# Side-chain swaps in a minibinder against a bacterial phosphatidylethanolamine-binding protein

The starting design is a helical minibinder of 77 residues that sits on a patch of bacterial phosphatidylethanolamine-binding protein made mostly of loops. All structures and outcomes here are computed: a prediction, not an assay, decides how each candidate fares.

Target sequence: MKLTSSSFVDHGLIPMKYTCDGENISPPLVWDEVPPETVSLCLIMDDPDAPGKTFVHWVVFDIPPTINQLSEKIINSQHIPGGGIQGKNDFDILGYGGPCPPTGIHHYFFHLYALDKQLNFPPGVTKNDIMVAMKNHVLAKAQLMGKYQRQR

Starting binder sequence: LTFDEYRRLARLFERFKGQLSGEERAHFGQFRAAAEDYEDKGATDAEFEAMQRSSDYARELARLMRRLLRKLERMAA

Co-folded model of the target and the binder:
């Protein structure tokens, strides 16, 4: 399974457009090589460089296996047109919150999981709830990493 | 910040967040995630303050939060 973006390469810089220095909208994502038994996909974006614990930027679950992309600028709504449900990030909002490190270069990981079931949570569940429910149901995993440092 | 200072910051933030920049709101969110994680684990004020000195990220975030708390206290006066 592969996860890519048309807007940045793996280990590349995340464009300012997708960060607090710009429009703060979600980046475009594309995936392929999804296992044929996949029932749903889950996407988690997080920053392990944050103090205390990994900081969660985006949670999307119950993505239909029939879709292979998310366009940029997914609206911070309960569900995504075409499929997928948004959880609560660590900014305490539904959907995407972009990179905004106070200093230094941070690493932002987009994790895609192919699952053998649907999770069927209501909107607003957290990464922790998702991780517990996914245990022993992950068919494949992909990762994309982007870097960001404040433009100053 | 102590946990008492954090709780005062959080109350003032909720009251005035509409008058804050997107950046100020984002940095508060980052600090809140760490503060609540430490509080949930039963950390002491000393442990919480040590975390705030544990990296360049944590030190800068704590500095921004002290500045934000002073700003919000002035707005509430």

Binder helix 2 runs across the site. At one end, its Glu23 forms a salt bridge with target Arg150. Further along, its His27 and Gln30 hydrogen-bond to the backbone of target Cys100, while its Ala26 and Ala33 rest on target Phe91 and Phe55, respectively. Helices 3 and 4 cover target Pro51 and Pro102, with binder Tyr57 touching both.

## H27F

The swap H27F is predicted to impair binding severely. Binder His27 lies against target Cys100 and Pro102 and hydrogen-bonds to the Cys100 backbone. Phenylalanine offers a larger ring with no polar atoms, which may suit this exposed backbone poorly. The candidate cannot be placed reliably on the target, so its new contacts are unknown.

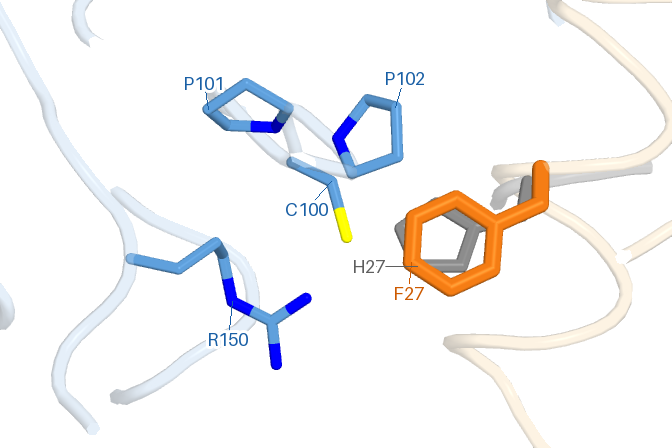
H27F beside target Cys100, Pro102 and Arg150, with the old side chain in gray, the new one in orange and target residues in blue. Dashes in these pictures mark polar contacts in a single prediction; the text follows the consensus of the predictions, so the two can differ.

## A34I/L61Y

With A34I/L61Y, computed binding goes down sharply, and no dependable complex emerges. In the starting design, binder Ala34 rests on target Pro51 and binder Leu61 on target Pro102. Both swaps add bulk against rigid proline rings, so crowding is plausible at either position.

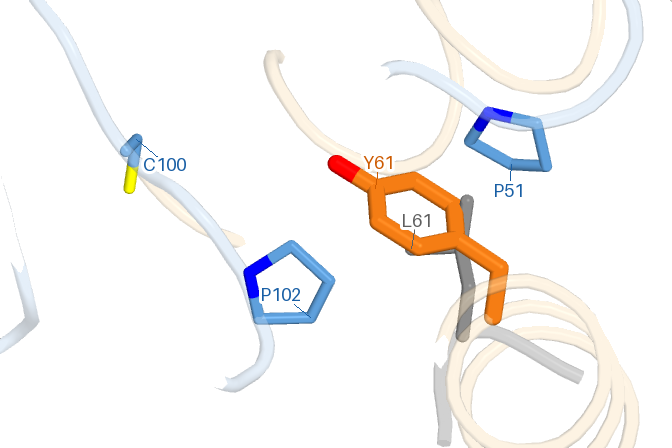
L61Y with target Pro51, Cys100 and Pro102.

## E23W/H27L

Predicted binding is far weaker for E23W/H27L. Tryptophan cannot replace the salt bridge from binder Glu23 to target Arg150, and the leucine side chain cannot hydrogen-bond to target Cys100. Either loss could matter, and the binder's position is too uncertain to say more.

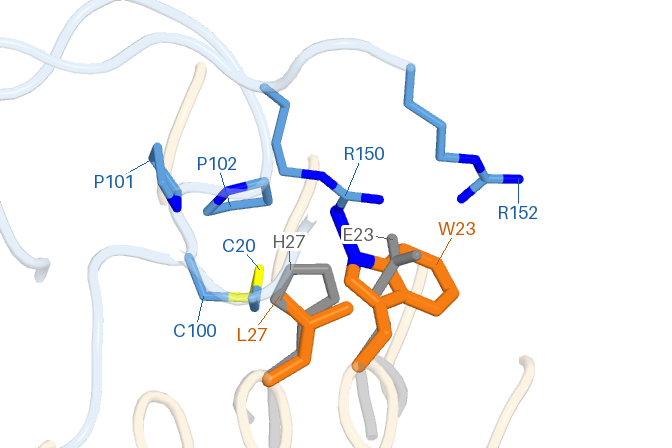
E23W/H27L near target Cys100, Pro102, Arg150 and Arg152.

## Y57F/E60K

The pair Y57F/E60K is predicted to diminish binding greatly, leaving the docking unresolved. Binder Tyr57 originally touches target Ala50, Pro51, Pro102 and His106, and binder Glu60 lies on target Pro102 and Thr103. The missing hydroxyl, the reversed charge or both may be responsible.

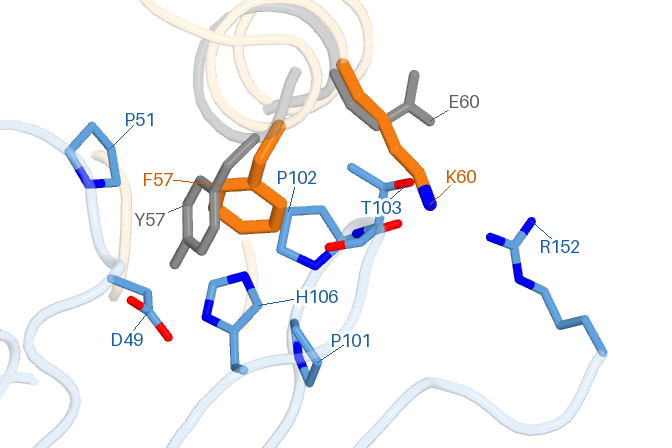
Y57F/E60K overlaid on the earlier design's pose, with target Pro51, Pro102, Thr103 and His106.

## R32L/M51G

Computed binding drops steeply with R32L/M51G. Leucine lacks the donor groups that let binder Arg32 hydrogen-bond to the backbone of target Phe91. Glycine removes the side chain that binder Met51 lays on target Pro51, and may also loosen helix 3. With no trustworthy placement, these explanations remain inferences.

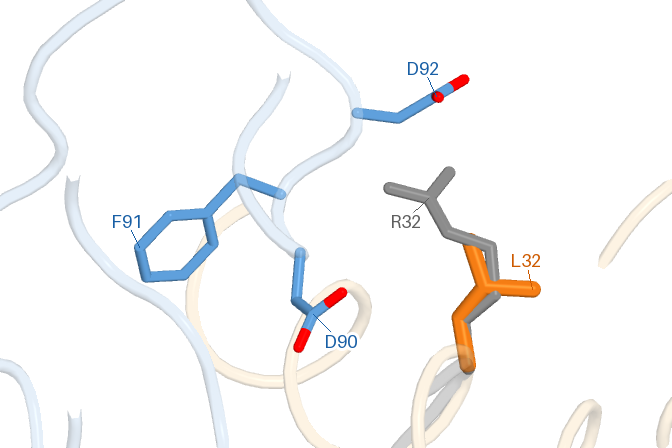
R32L superimposed on the earlier design's pose, beside target Asp90, Phe91 and Asp92.

## Q30S/D37P

For Q30S/D37P, predicted binding is much weaker, and the binder finds no clear seat. Serine is probably too short to reach target Phe55 and the Cys100 backbone as binder Gln30 does. Proline, replacing binder Asp37 next to target Lys53, could distort helix 2.

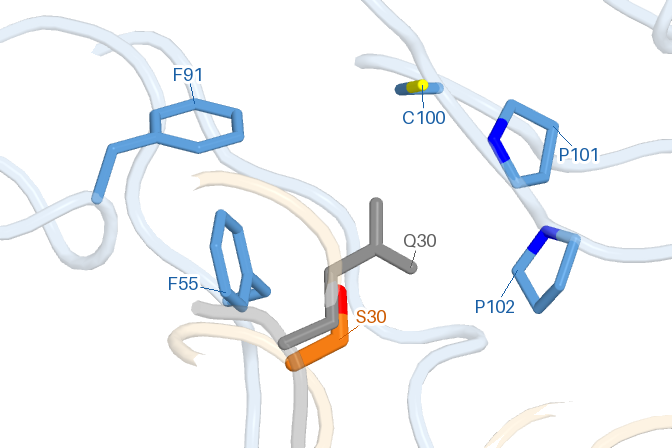
Q30S with target Phe55, Phe91 and Cys100.

## G29Y

The swap G29Y is predicted to boost binding greatly. Binder Gly29 only grazes target Phe55, Asp90 and Phe91, whereas tyrosine settles against Phe91. Nearby, binder Arg32 trades its hydrogen bond to the target Phe91 backbone for a salt bridge with target Asp92.

The new side chain likely fills empty space beside an aromatic patch, and replacing glycine may also steady the helix. This candidate becomes the current lead, so Tyr29 is carried forward.

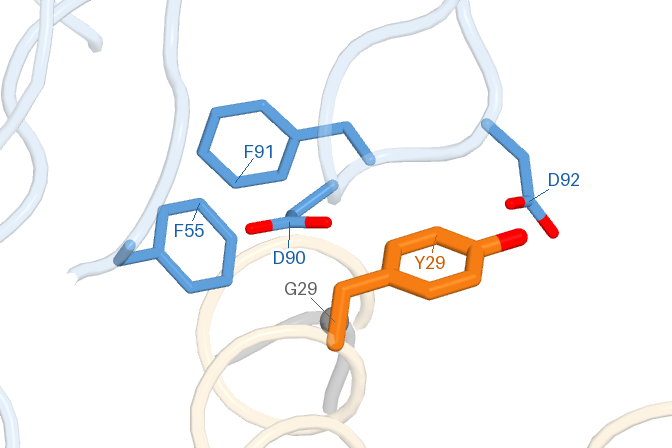
G29Y among target Phe55, Asp90, Phe91 and Asp92.

## H27V/D56Q

Against the current lead, H27V/D56Q is predicted to impair binding. Binder Val27 loses the hydrogen bond to target Cys100 and scarcely reaches that residue or Pro102. Binder Met51 also comes off target Pro51. Binder position 56 only brushes target Thr103 before and after, making the short valine the likelier cause, though it is not tested alone.

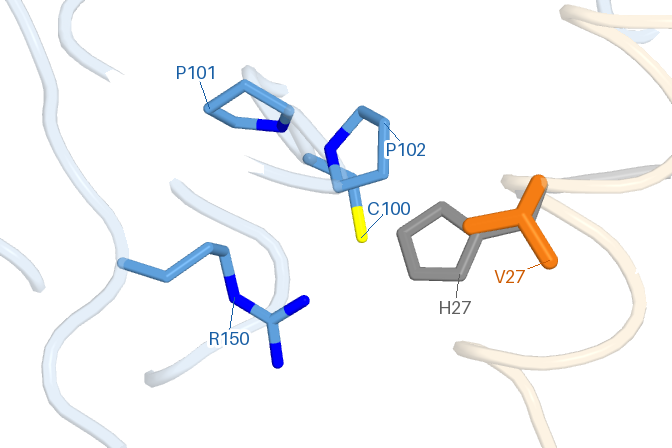
H27V next to target Cys100, Pro101 and Pro102.

## Q30H/K41R

Computed binding goes down a long way with Q30H/K41R. Binder His30 lies against target Phe55 and Phe91, but neither it nor binder His27 now hydrogen-bonds to target Cys100, and binder Met51 leaves target Pro51. Binder Arg41 hardly reaches target Gly52. A new hydrogen bond from binder Arg32 to the target Asp90 backbone apparently does not make up for the losses.

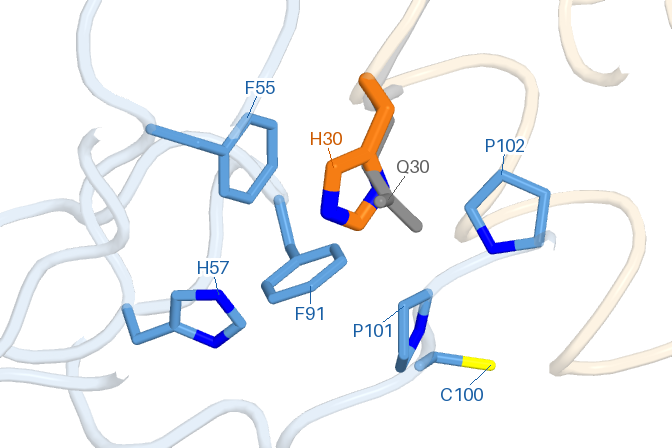
Q30H with target Phe55, His57, Phe91 and Cys100.

## A34I/Y57R

The candidate A34I/Y57R has far weaker predicted binding and no reliable bound arrangement. Arginine puts a flexible, charged chain where binder Tyr57 spans target Pro51 and Pro102. Isoleucine may crowd the target loop beside binder Ala34. A34I has now appeared in two large losses, each time with a partner that could explain the result.

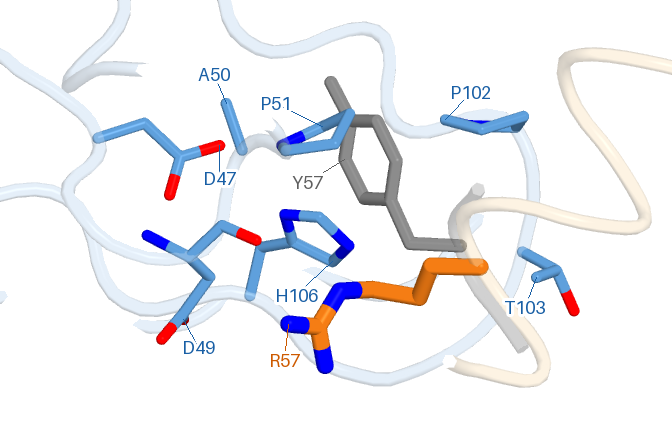
Y57R laid onto the earlier design's pose, among target Asp49, Pro51, Pro102 and His106.

## Q30H/Y57T

Together, Q30H/Y57T are predicted to improve binding. Binder Thr57 keeps contact with target Pro51 and Pro102 and adds hydrogen bonds to target His106 and the Thr103 backbone. Binder His30 again meets target Phe55 and Phe91, and the hydrogen bonds to target Cys100 again disappear. Binder Ala33 and Met51 pick up target Lys53 and Gly52, respectively, while binder Ala34 eases off target Pro51.

Since Q30H fares badly alongside K41R, threonine's compact mix of methyl and hydroxyl groups is a plausible source of the gain, though it may depend on the histidine. Both swaps enter the current lead.

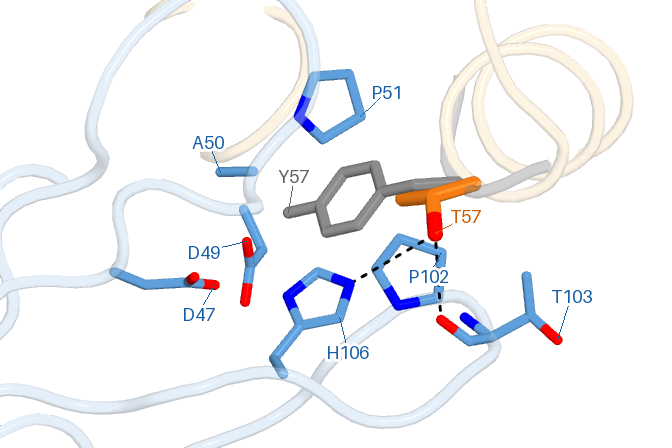
Y57T beside target Pro51, Pro102, Thr103 and His106.

## A34Q/T57L

With A34Q/T57L, computed binding falls heavily, and the binder's placement becomes uncertain. Leucine has no hydroxyl to maintain the hydrogen bonds from binder Thr57 to target Thr103 and His106. Glutamine at binder position 34 may also be too large to fit beside the target loop from Pro51 to Lys53.

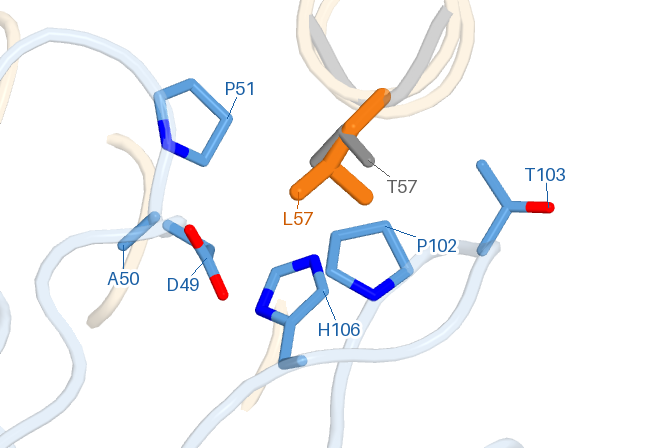
T57L overlaid on the earlier design's pose, with target Pro51, Pro102, Thr103 and His106.

## R32K/D37N

Predicted binding is stronger with R32K/D37N. Binder Asn37 stays against target Lys53 and adds a hydrogen bond to the target Gly52 backbone, a natural partner for an amide. Binder Lys32 gives up arginine's links to target Asp90 and Asp92. Meanwhile, binder Tyr29 reaches target Asp92, binder Ala34 meets target Gly52, and binder Ala33 leaves target Lys53.

A closer fit around target Gly52 may explain the gain, but neither swap can be credited alone. Both are carried into the current lead.

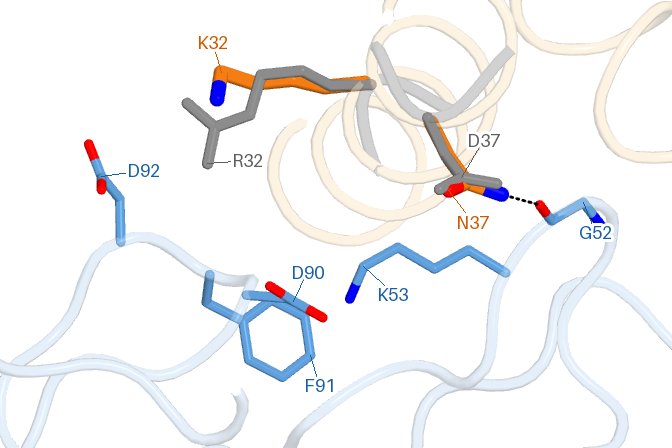
R32K/D37N with target Gly52, Lys53, Asp90 and Asp92.

## N37G

The swap N37G is predicted to diminish binding. Glycine loses asparagine's contacts with target Gly52 and Lys53, and binder Ala34 also slips off target Gly52. A side chain here seems useful for holding the target loop, keeping helix 2 firm, or both.

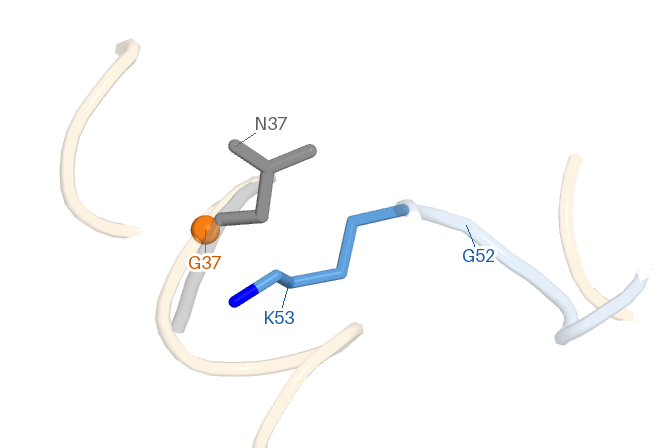
N37G beside target Gly52 and Lys53.

## N37E

Computed binding is essentially unchanged by N37E, and the current lead keeps Asn37. Glutamate still lies against target Lys53 but makes no hydrogen bond to target Gly52. That bond therefore looks dispensable, perhaps because a negative charge near the lysine compensates. Taken with the glycine result, this suggests that reaching target Lys53 matters more than having a neutral amide.

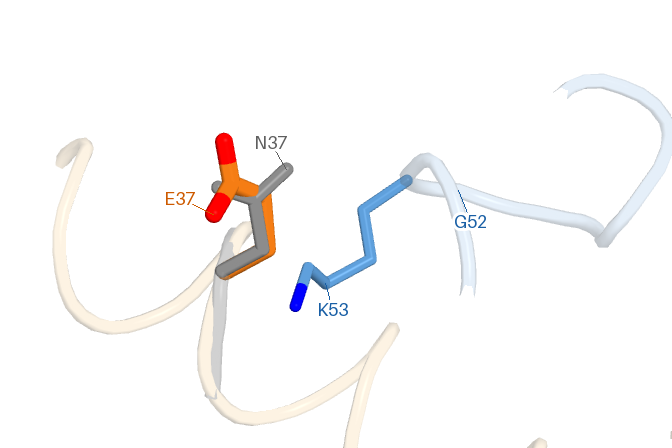
N37E next to target Gly52 and Lys53.

## M51R/L61G

The pair M51R/L61G is predicted to impair binding greatly. Binder Arg51 loses methionine's hold on target Pro51 and Gly52. Binder Gly61 only skims target Pro102, where leucine covers both prolines. Binder Ala34 also leaves target Gly52.

Binder His27 gains a hydrogen bond to target Arg150 and binder Ala33 regains target Lys53, but the loss of nonpolar cover over the prolines probably outweighs these additions.

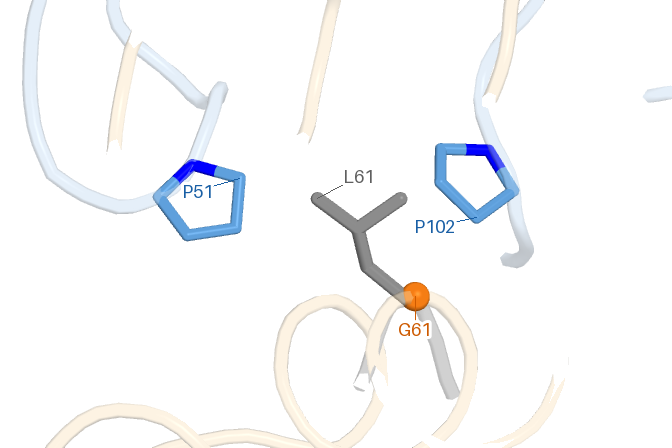
L61G with target Pro51 and Pro102.

## Y29K/H30Y

Predicted binding holds about level with Y29K/H30Y, so the current lead stands. Binder Lys29 still lies on target Phe55 and Phe91, and both it and binder Lys32 form salt bridges with target Asp92. Binder Tyr30 spreads over target Phe55, His57, Phe91 and Cys100 through Pro102, and joins binder His27 in hydrogen-bonding to the target Cys100 backbone. The contacts do not explain why this richer interface brings no gain.

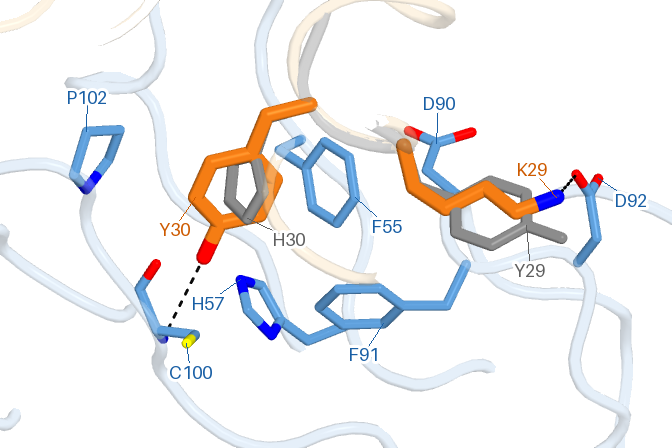
Y29K/H30Y among target Phe55, His57, Phe91, Asp92 and Cys100.

## A33Q

With A33Q, computed binding goes down. Binder Ala33 simply rests on target Phe55. Glutamine keeps that contact, reaches target Lys53 and Asp90, and hydrogen-bonds to the backbone of target Lys53 and Thr54. However, binder Ala34, Asn37 and Tyr38 all lose their hold on target Gly52, suggesting that the longer side chain props the helix away from the loop.

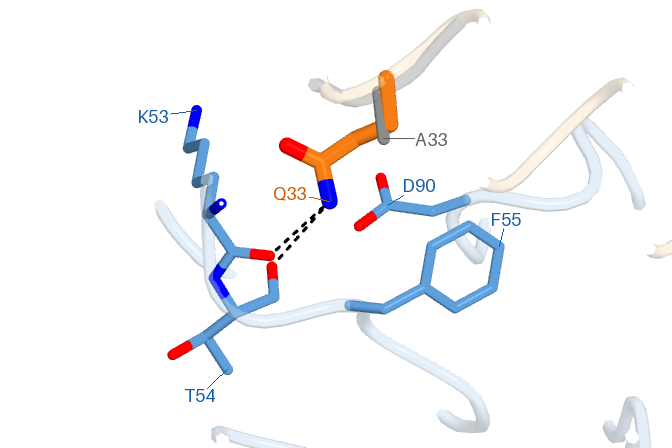
A33Q with target Lys53, Thr54, Phe55 and Asp90.

## G29Y/Q30H/R32K/D37N/Y57T

The best design overall carries G29Y/Q30H/R32K/D37N/Y57T. Its predicted binding is far stronger than that of the starting design, and its interface is modelled with confidence.

Final binder sequence: LTFDEYRRLARLFERFKGQLSGEERAHFYHFKAAAENYEDKGATDAEFEAMQRSSDTARELARLMRRLLRKLERMAA

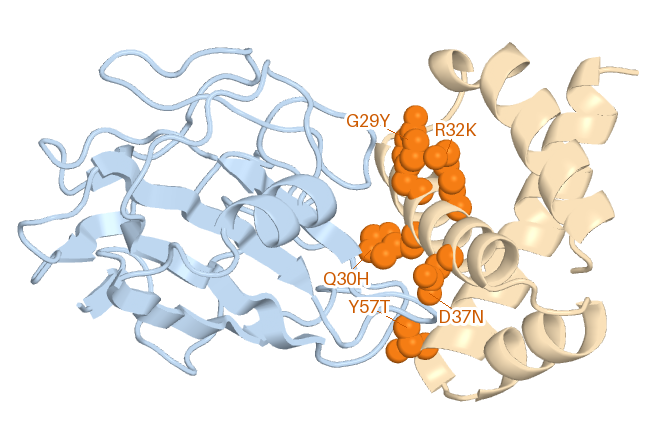
The whole final complex, with the target in pale blue, the binder in pale orange and the side chains that differ from the start as orange spheres.

## What this target wants from a binder

The predictions favor covering two nonpolar patches. At target Phe55 and Phe91, binder position 29 benefits from a substantial side chain, and tyrosine there is the only gain traced to a single swap. Binder Tyr29 with His30 does about as well as Lys29 with Tyr30. At target Pro51 and Pro102, the favored arrangement has hydrophobic binder Met51 and Leu61 alongside Thr57, which also hydrogen-bonds to target Thr103 and His106.

Near target Gly52 and Lys53, the predictions favor a close approach: alanine at binder position 33, probably also at 34, and asparagine or glutamate at 37. At the other end, they favor keeping binder His27, since every candidate replacing it fares worse, although its hydrogen bond to target Cys100 is absent from the best design. Binder Glu23 pairs with target Arg150 and Arg152, so an acid seems suitable there, though it is never changed alone.

The predictions argue against glycine at contacting helix positions, nonpolar replacements for binder His27 and extra bulk beside the target Gly52 loop, with some of that evidence coming only from paired swaps. Added contacts do not ensure stronger predicted binding, especially when they cost neighboring residues their fit.